Mutating a nanobody against an anti-sigma factor antagonist

The starting design is a 117-residue nanobody that sits against a largely helical face of an anti-sigma factor antagonist from Allokutzneria. Every structure and binding effect described here is computed rather than measured. Residues are numbered sequentially along each chain, without an antibody numbering scheme.

Target: MSVDPLTVTARAEDDRWLVAFSGPVDLATRAPFTAALDRAAERGERAVVLDLTAVTFMGSTALWGLVRLHQRLREQNRDLRLVAAHDAVLLPLRVTGLDAEFAVTAP

Starting design: QVQLQESGGGLVEAGGSLRLSCLGSGLIDSFKAIGWFRQAPGKEREFVASIFLIGDFTNYADSVKGRFTISRDNAKNTVYLQMSSLKPEDTAVYYCAGLDDSNTVVWGQGTQVTVSS

Computed backbone of the complex, before any changes:
């Protein structure tokens, strides 16, 4: 049985909290994804940058997590930016209109 | 693969209302999300509204917030777009789109909405 893990790395750079994800964001990996988003919301940097370029799948509960993080950061006067290039991330964002709500940039 | 079909378009006077329907050929709950888009002549297709089919989270373009409501009726296997306070700039072909489990987007064929002044 193959279980694809979600790898999460994070670091501070200038006034940004950078979090990189690799692998699927699904029910099995929801917990580490949510924990990473919560940790970012608890930080103090002006901006949170989520690097989703190595994300291979993004389920609807993951999209919900991004919406909630965005709302929390806006309440804190902090910015959210997503870095994405793969359809695994871009198509879910487009169909839900979240690509217009988030600052989405190519790597 | 579930197919999507829009209906409910037509001609309406400014200030009027219409309800668009997006019906699935199979269970619409097989999609993660359903979105409505529109395309006016000579313009690019733009997002209007969406609903996540888990948790019923909705999202709206700024241009339609407070005027349009997206909803679903599980018994009828349909997602609706209730449009109110229509303006001439809402004139467009309206498309529904579904994001399936494989992250493939399924588009409907479109329904024309024309708002006259």
């Amino acid at each position: 049985m193959s279980v694809d893990p979600l790898t999460v790395t994070a670091r501070a750079e200038d006034d940004r909290w950078l979090v990189a994800f690799s692998g699927p964001v699904d029910l099995a990996t929801r917990a580490p994804f949510t924990a990473a988003l919560d940790r970012a919301a608890e930080r103090g940097e002006r901006a949170v940058v989520l690097d989703l370029t190595a994300v291979t799948f993004m389920g609807s509960t993951a999209l919900w997590g991004l919406v909630r993080l965005h709302q929390r950061l806006r309440e804190q006067n902090r910015d959210l930016r997503l870095v994405a290039a793969h359809d695994a991330v871009l198509l879910p964002l487009r169909v839900t209109g979240l690509d217009a709500e988030f600052a989405v940039t190519a790597p | 693969q579930v197919q999507l079909q829009e209906s409910g378009g037509g001609l309406v006077e400014a200030g009027g209302s219409l309800r668009l329907s997006c019906l699935g050929s199979g269970l619409i709950d097989s999609f993660k999300a359903i979105g409505w888009f529109r395309q006016a002549p000579g313009k690019e297709r733009e997002f209007v509204a969406s609903i996540f089919l888990i948790g019923d989270f909705t999202n709206y373009a700024d241009s339609v917030k407070g005027r349009f409501t997206i909803s679903r009726d599980n018994a009828k296997n349909t997602v609706y777009l209730q449009m109110s306070s229509l303006k001439p700039e809402d004139t467009a072909v309206y498309y529904c789109a579904g994001l399936d489990d494989s992250n493939t987007v399924v588009w409907g064929q479109g329904t024309q909405v024309t708002v006259s002044s």

The binder's framework residues F37 and F47 cover target V95, T96 and G97, while CDR3 residues L99 and V105 meet the target's L91 and V95. In CDR2, S50 and N59 hydrogen-bond to the target's T96 backbone, and two phenylalanines reach the helix bearing L63, W64 and V67. K32 in CDR1 rests on target F57. Each candidate is built on, and compared with, the best design so far, called the working design.

The first candidate, D101->P, replaces a CDR3 aspartate that only grazes target F57. The mutation is predicted to be affinity-neutral and is set aside. Proline makes the same marginal contact, suggesting that the interface depends little on this side chain.

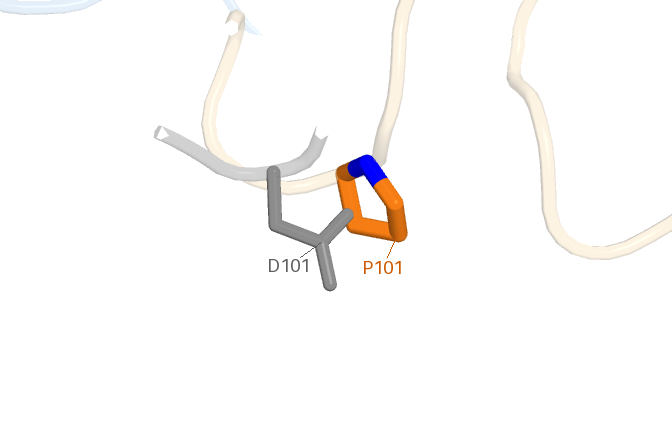
D101->P, with the old side chain gray and the new one orange; target residues, blue in the close-ups, are too distant to appear here. In every panel, a dashed line is a polar contact in that particular model; the text goes by what most predictions agree on, which may be fewer bonds.

F52->S alters a CDR2 ring that lies against target L63 and T96. The variant is predicted to be a far weaker binder, and no reliable complex emerges. A small polar serine probably leaves this nonpolar patch uncovered.

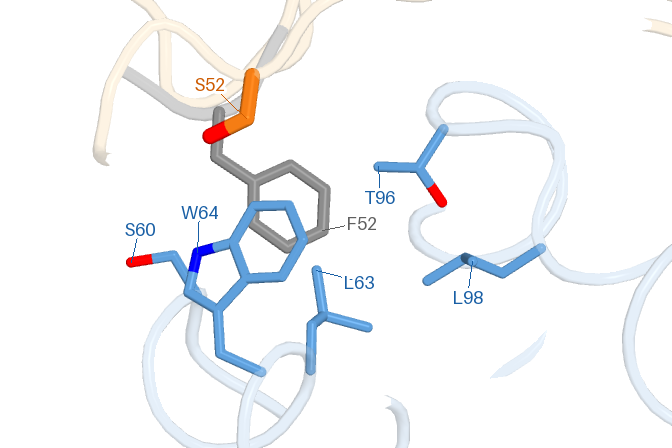
F52->S beside target S60, L63, W64, T96 and L98.

S50->Y/F52->Y changes the same ring together with the serine bonded to the target's T96 backbone. The modelled complex forms much less readily, with no convincing arrangement. Tyrosine may be too large for position 50, or its hydroxyl unwelcome at 52, but the two cannot be separated.

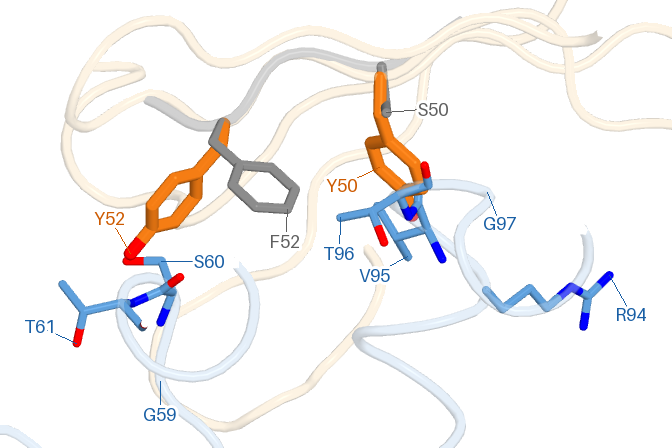
S50->Y/F52->Y laid onto the earlier design's pose, near target G59, S60, V95 and T96.

G35->R/F57->Y pairs a CDR1 glycine that brushes target V95 with the binder's F57, which contacts target W64 and V67. The pair is predicted to reduce affinity sharply, and the binder finds no dependable position. A long, charged arginine may not fit where glycine sat beside a hydrophobic residue.

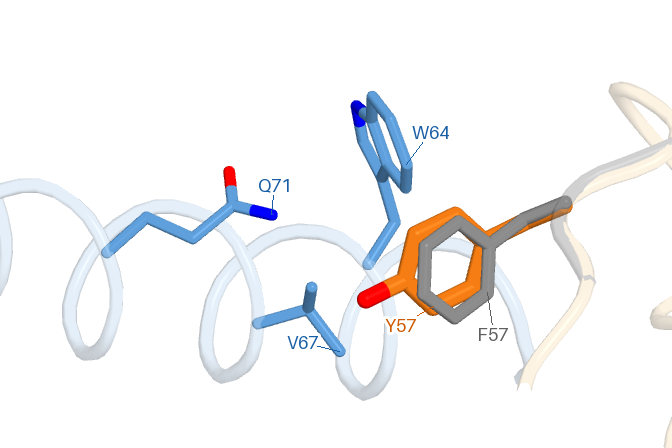
F57->Y laid onto the earlier design's pose, with target W64, V67 and Q71.

F57->Y is next tried alone, on the same ring against target W64 and V67. It seems, in the model, to favor complex formation, and it enters the working design. Tyrosine keeps both contacts, while the binder's K32 gains a hydrogen bond to the target's M58 backbone and F52 reaches target L98. The benefit may come from a small resettling of the interface, and it points to G35->R as the previous candidate's liability.

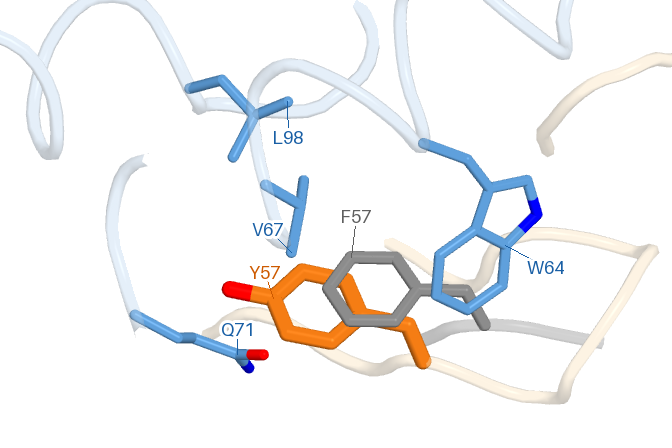
F57->Y against target W64, V67, Q71 and L98.

K32->V replaces the lysine that now bonds to target M58 and lies along G59 and S60. The prediction is affinity-enhancing, and the mutation is kept. Valine touches only target S60, so the contacts do not explain the gain, though a long, positively charged side chain may be costly to confine here.

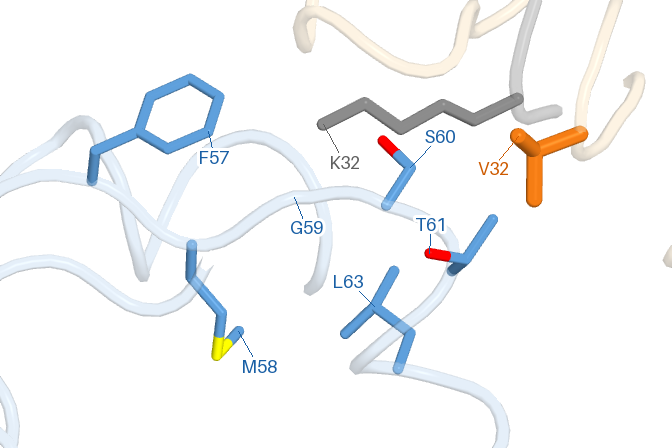
K32->V near target M58, G59 and S60.

N103->I changes a CDR3 asparagine that hydrogen-bonds to the backbone of target M58 and A88 and touches P92. This variant is expected to be a weaker binder than the working design. Isoleucine contacts target F57, A88 and P92 but forms neither bond, and it may shield backbone polar groups without offering them a partner.

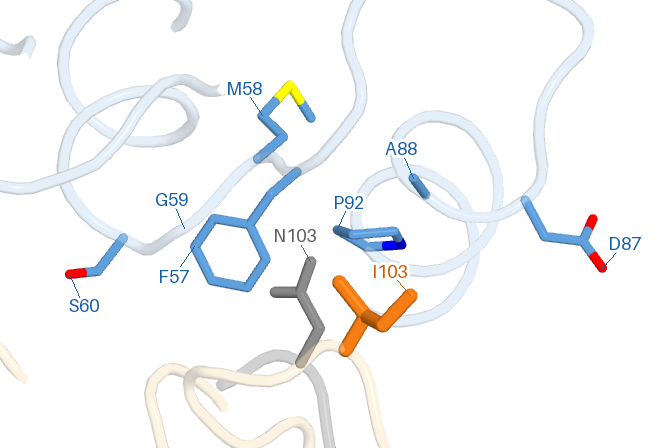
N103->I among target F57, M58, A88 and P92.

S50->A removes the hydroxyl that bonds to the target's T96 backbone. The complex is computed to form about as readily, and serine stays. Alanine still sits against T96, so the hydrogen bond appears dispensable when the side chain remains small.

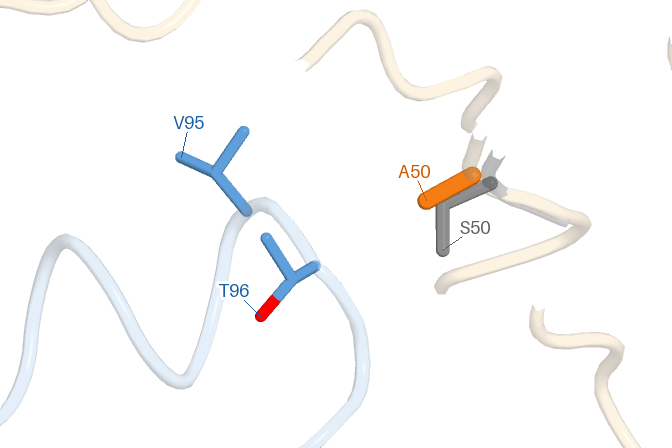
S50->A next to target V95 and T96.

V105->R alters the CDR3 valine resting on target L91 and V95. It is predicted to reduce affinity greatly. Arginine retains only V95, the binder's L99 leaves target P92, and its N59 and N103 lose backbone bonds to target G97 and A88. A large charged group on this hydrophobic patch probably displaces the surrounding interface.

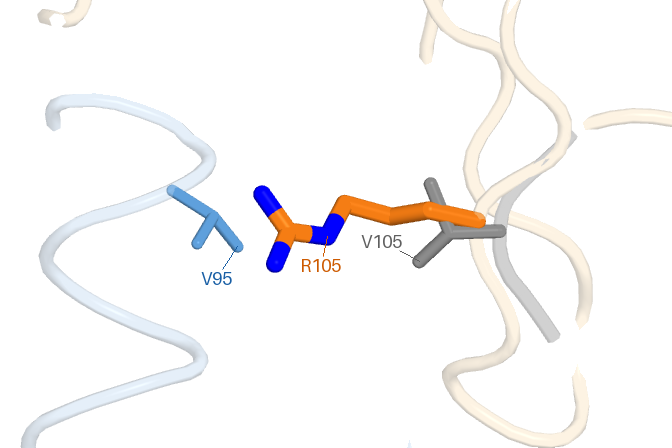
V105->R beside target V95, with the old binder laid onto the new pose.

A33->S/F52->G/S102->N combines two residues that skim target T96 and F57, respectively, with F52, which now spans target L63, W64, T96 and L98. In the model, the combination strongly disfavors complex formation. S33 and N102 remain marginal, G52 makes no lasting contact, and the binder's Y57 loses target V67. Removing the ring is the likeliest cause, in keeping with F52->S, although it is not isolated here.

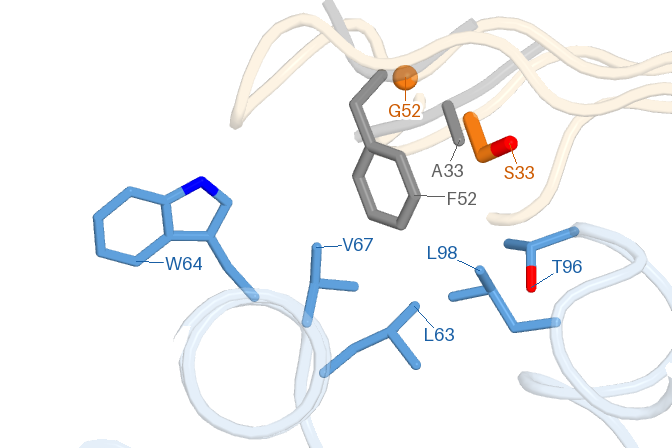
A33->S/F52->G with target L63, W64, V67, T96 and L98.

Y57->S replaces the binder's tyrosine on target W64 and V67. The computed effect is affinity-reducing. Serine holds neither contact, presumably because it lacks the reach and flat nonpolar face that phenylalanine and tyrosine share.

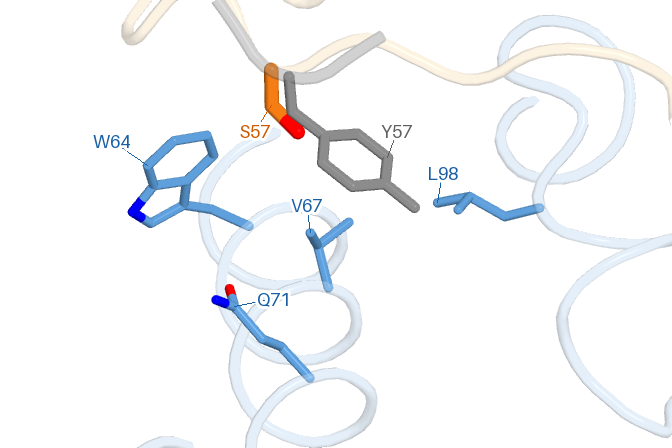
Y57->S facing target W64, V67, Q71 and L98.

V32->D/F52->I changes the valine on target S60 and the ring spanning L63, W64, T96 and L98. The variant is predicted to be a stronger binder and becomes the working design. D32 lies along target G59 and S60, hydrogen-bonding to both the backbone and side chain of S60. I52 contacts target S60 and L63, and the binder's I54 also reaches S60, while its N59 and N103 lose touch with target E101 and P92. Aspartate plausibly satisfies the start of the helix while isoleucine preserves nonpolar cover, but neither can be credited alone.

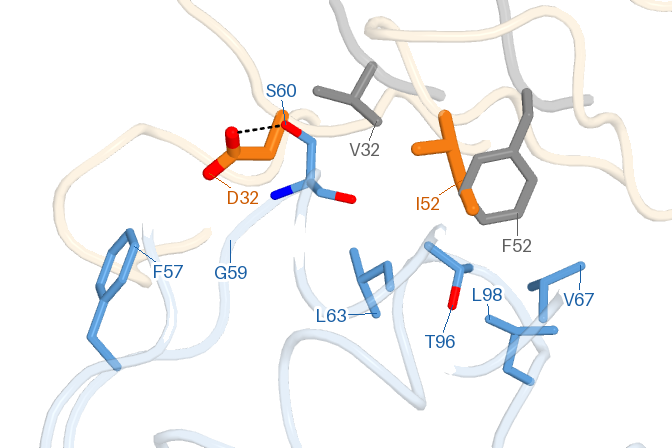
V32->D/F52->I near target G59, S60, L63 and T96.

S50->T adds a methyl group to the serine bonded to target T96. The complex is predicted to form less readily. Threonine touches T96 without the hydrogen bond, and the binder's D62 comes close to the like-charged target E101. Since alanine also lacks that bond, the loss more likely reflects a branched side chain shifting the binder in a tight space.

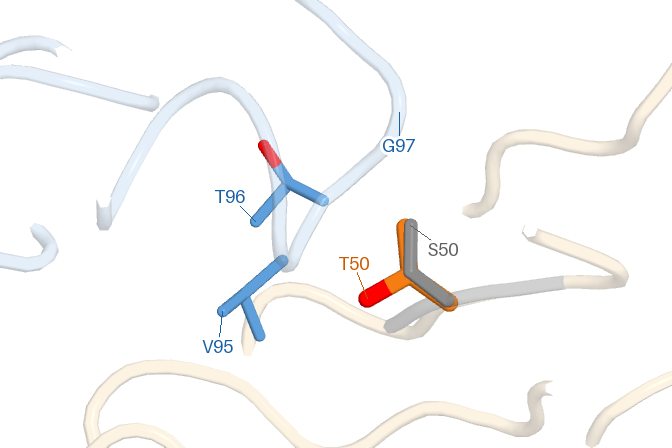
S50->T beside target V95, T96 and G97.

D32->G/I52->E/N103->S alters the aspartate bonded to target S60, the isoleucine on S60 and L63, and the asparagine that touches target F57 and bonds to A88. Together they are expected to reduce affinity severely, and no credible complex is found. Losing the aspartate's bonds and placing a charge against target L63 could both contribute.

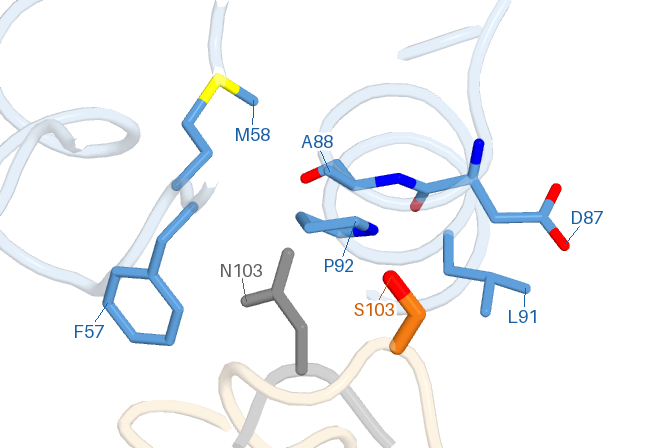
N103->S laid onto the earlier design's pose, near target F57, M58, A88 and P92.

L53->W/I54->E/N103->G changes a CDR2 leucine with no persistent contact, its neighbor on target S60 and W64, and the asparagine bonded to target A88. The modelled combination seems to favor complex formation and is carried forward. E54 keeps both contacts and adds a hydrogen bond to target T61, while I52 gains target T96. W53 merely grazes target S60, as G103 does target F57 and L91. The new bond is an attractive explanation, though unproven, and the asparagine's own bond is evidently not essential in this setting.

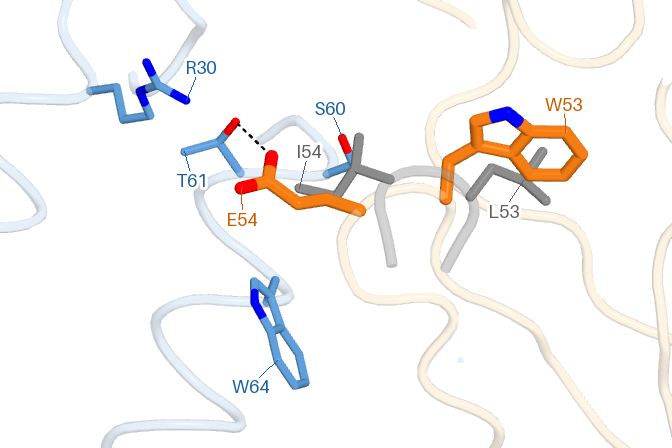
L53->W/I54->E with target R30, S60, T61 and W64.

D32->I/I52->L replaces the aspartate bonded to target S60 and the isoleucine on S60, L63 and T96. The pair is predicted to be affinity-reducing and is not adopted. I32 stays against target G59 and S60 without hydrogen bonds, L52 contacts target L63 and W64, and the binder's E54 loses its bond to target T61. The lost polar network may account for the decline, though leucine's different shape could also matter.

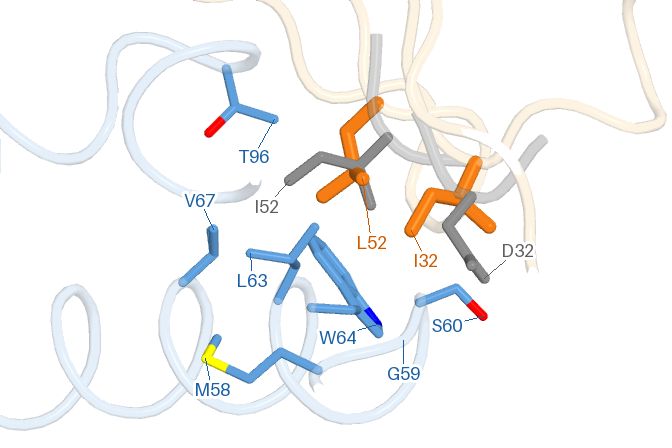
D32->I/I52->L near target G59, S60, L63, W64 and T96.

The best design overall therefore carries K32->D/F52->I/L53->W/I54->E/F57->Y/N103->G. It is predicted to bind far better than the starting design, with a confidently modelled interface.

Final design: QVQLQESGGGLVEAGGSLRLSCLGSGLIDSFDAIGWFRQAPGKEREFVASIIWEGDYTNYADSVKGRFTISRDNAKNTVYLQMSSLKPEDTAVYYCAGLDDSGTVVWGQGTQVTVSS

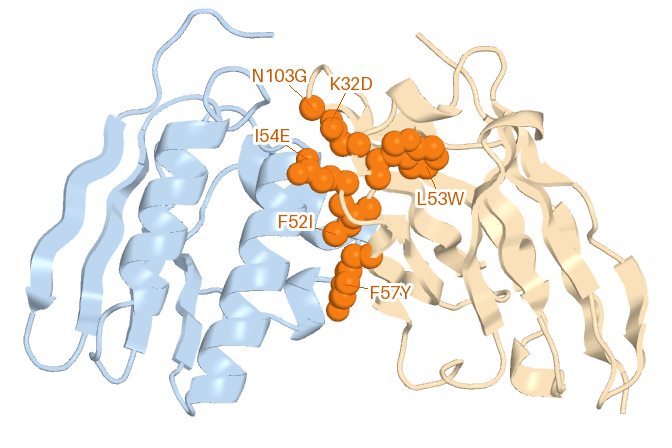
The final complex, with the target pale blue, the binder pale orange and side chains that differ from the start as orange spheres.

The predictions favor a binder that covers two hydrophobic areas of this target and satisfies the polar groups at their edge. Target L91, P92, V95 and T96 are covered by the binder's F37, F47, L99 and V105, with N59 bonding to the T96 backbone, although of these binder residues only V105 is varied. Target L63, W64 and V67 suit a sizeable nonpolar side chain at binder position 52, such as isoleucine or phenylalanine, and an aromatic ring at 57, preferably tyrosine. Target S60 and T61 appear to welcome acidic hydrogen-bond acceptors at binder positions 32 and 54, though these are only tested alongside other mutations. Position 50 should stay as small as serine or alanine. The predictions argue against arginine at 105 and probably 35, isoleucine at 103, and any shrinking of 52 or 57 that uncovers the helix.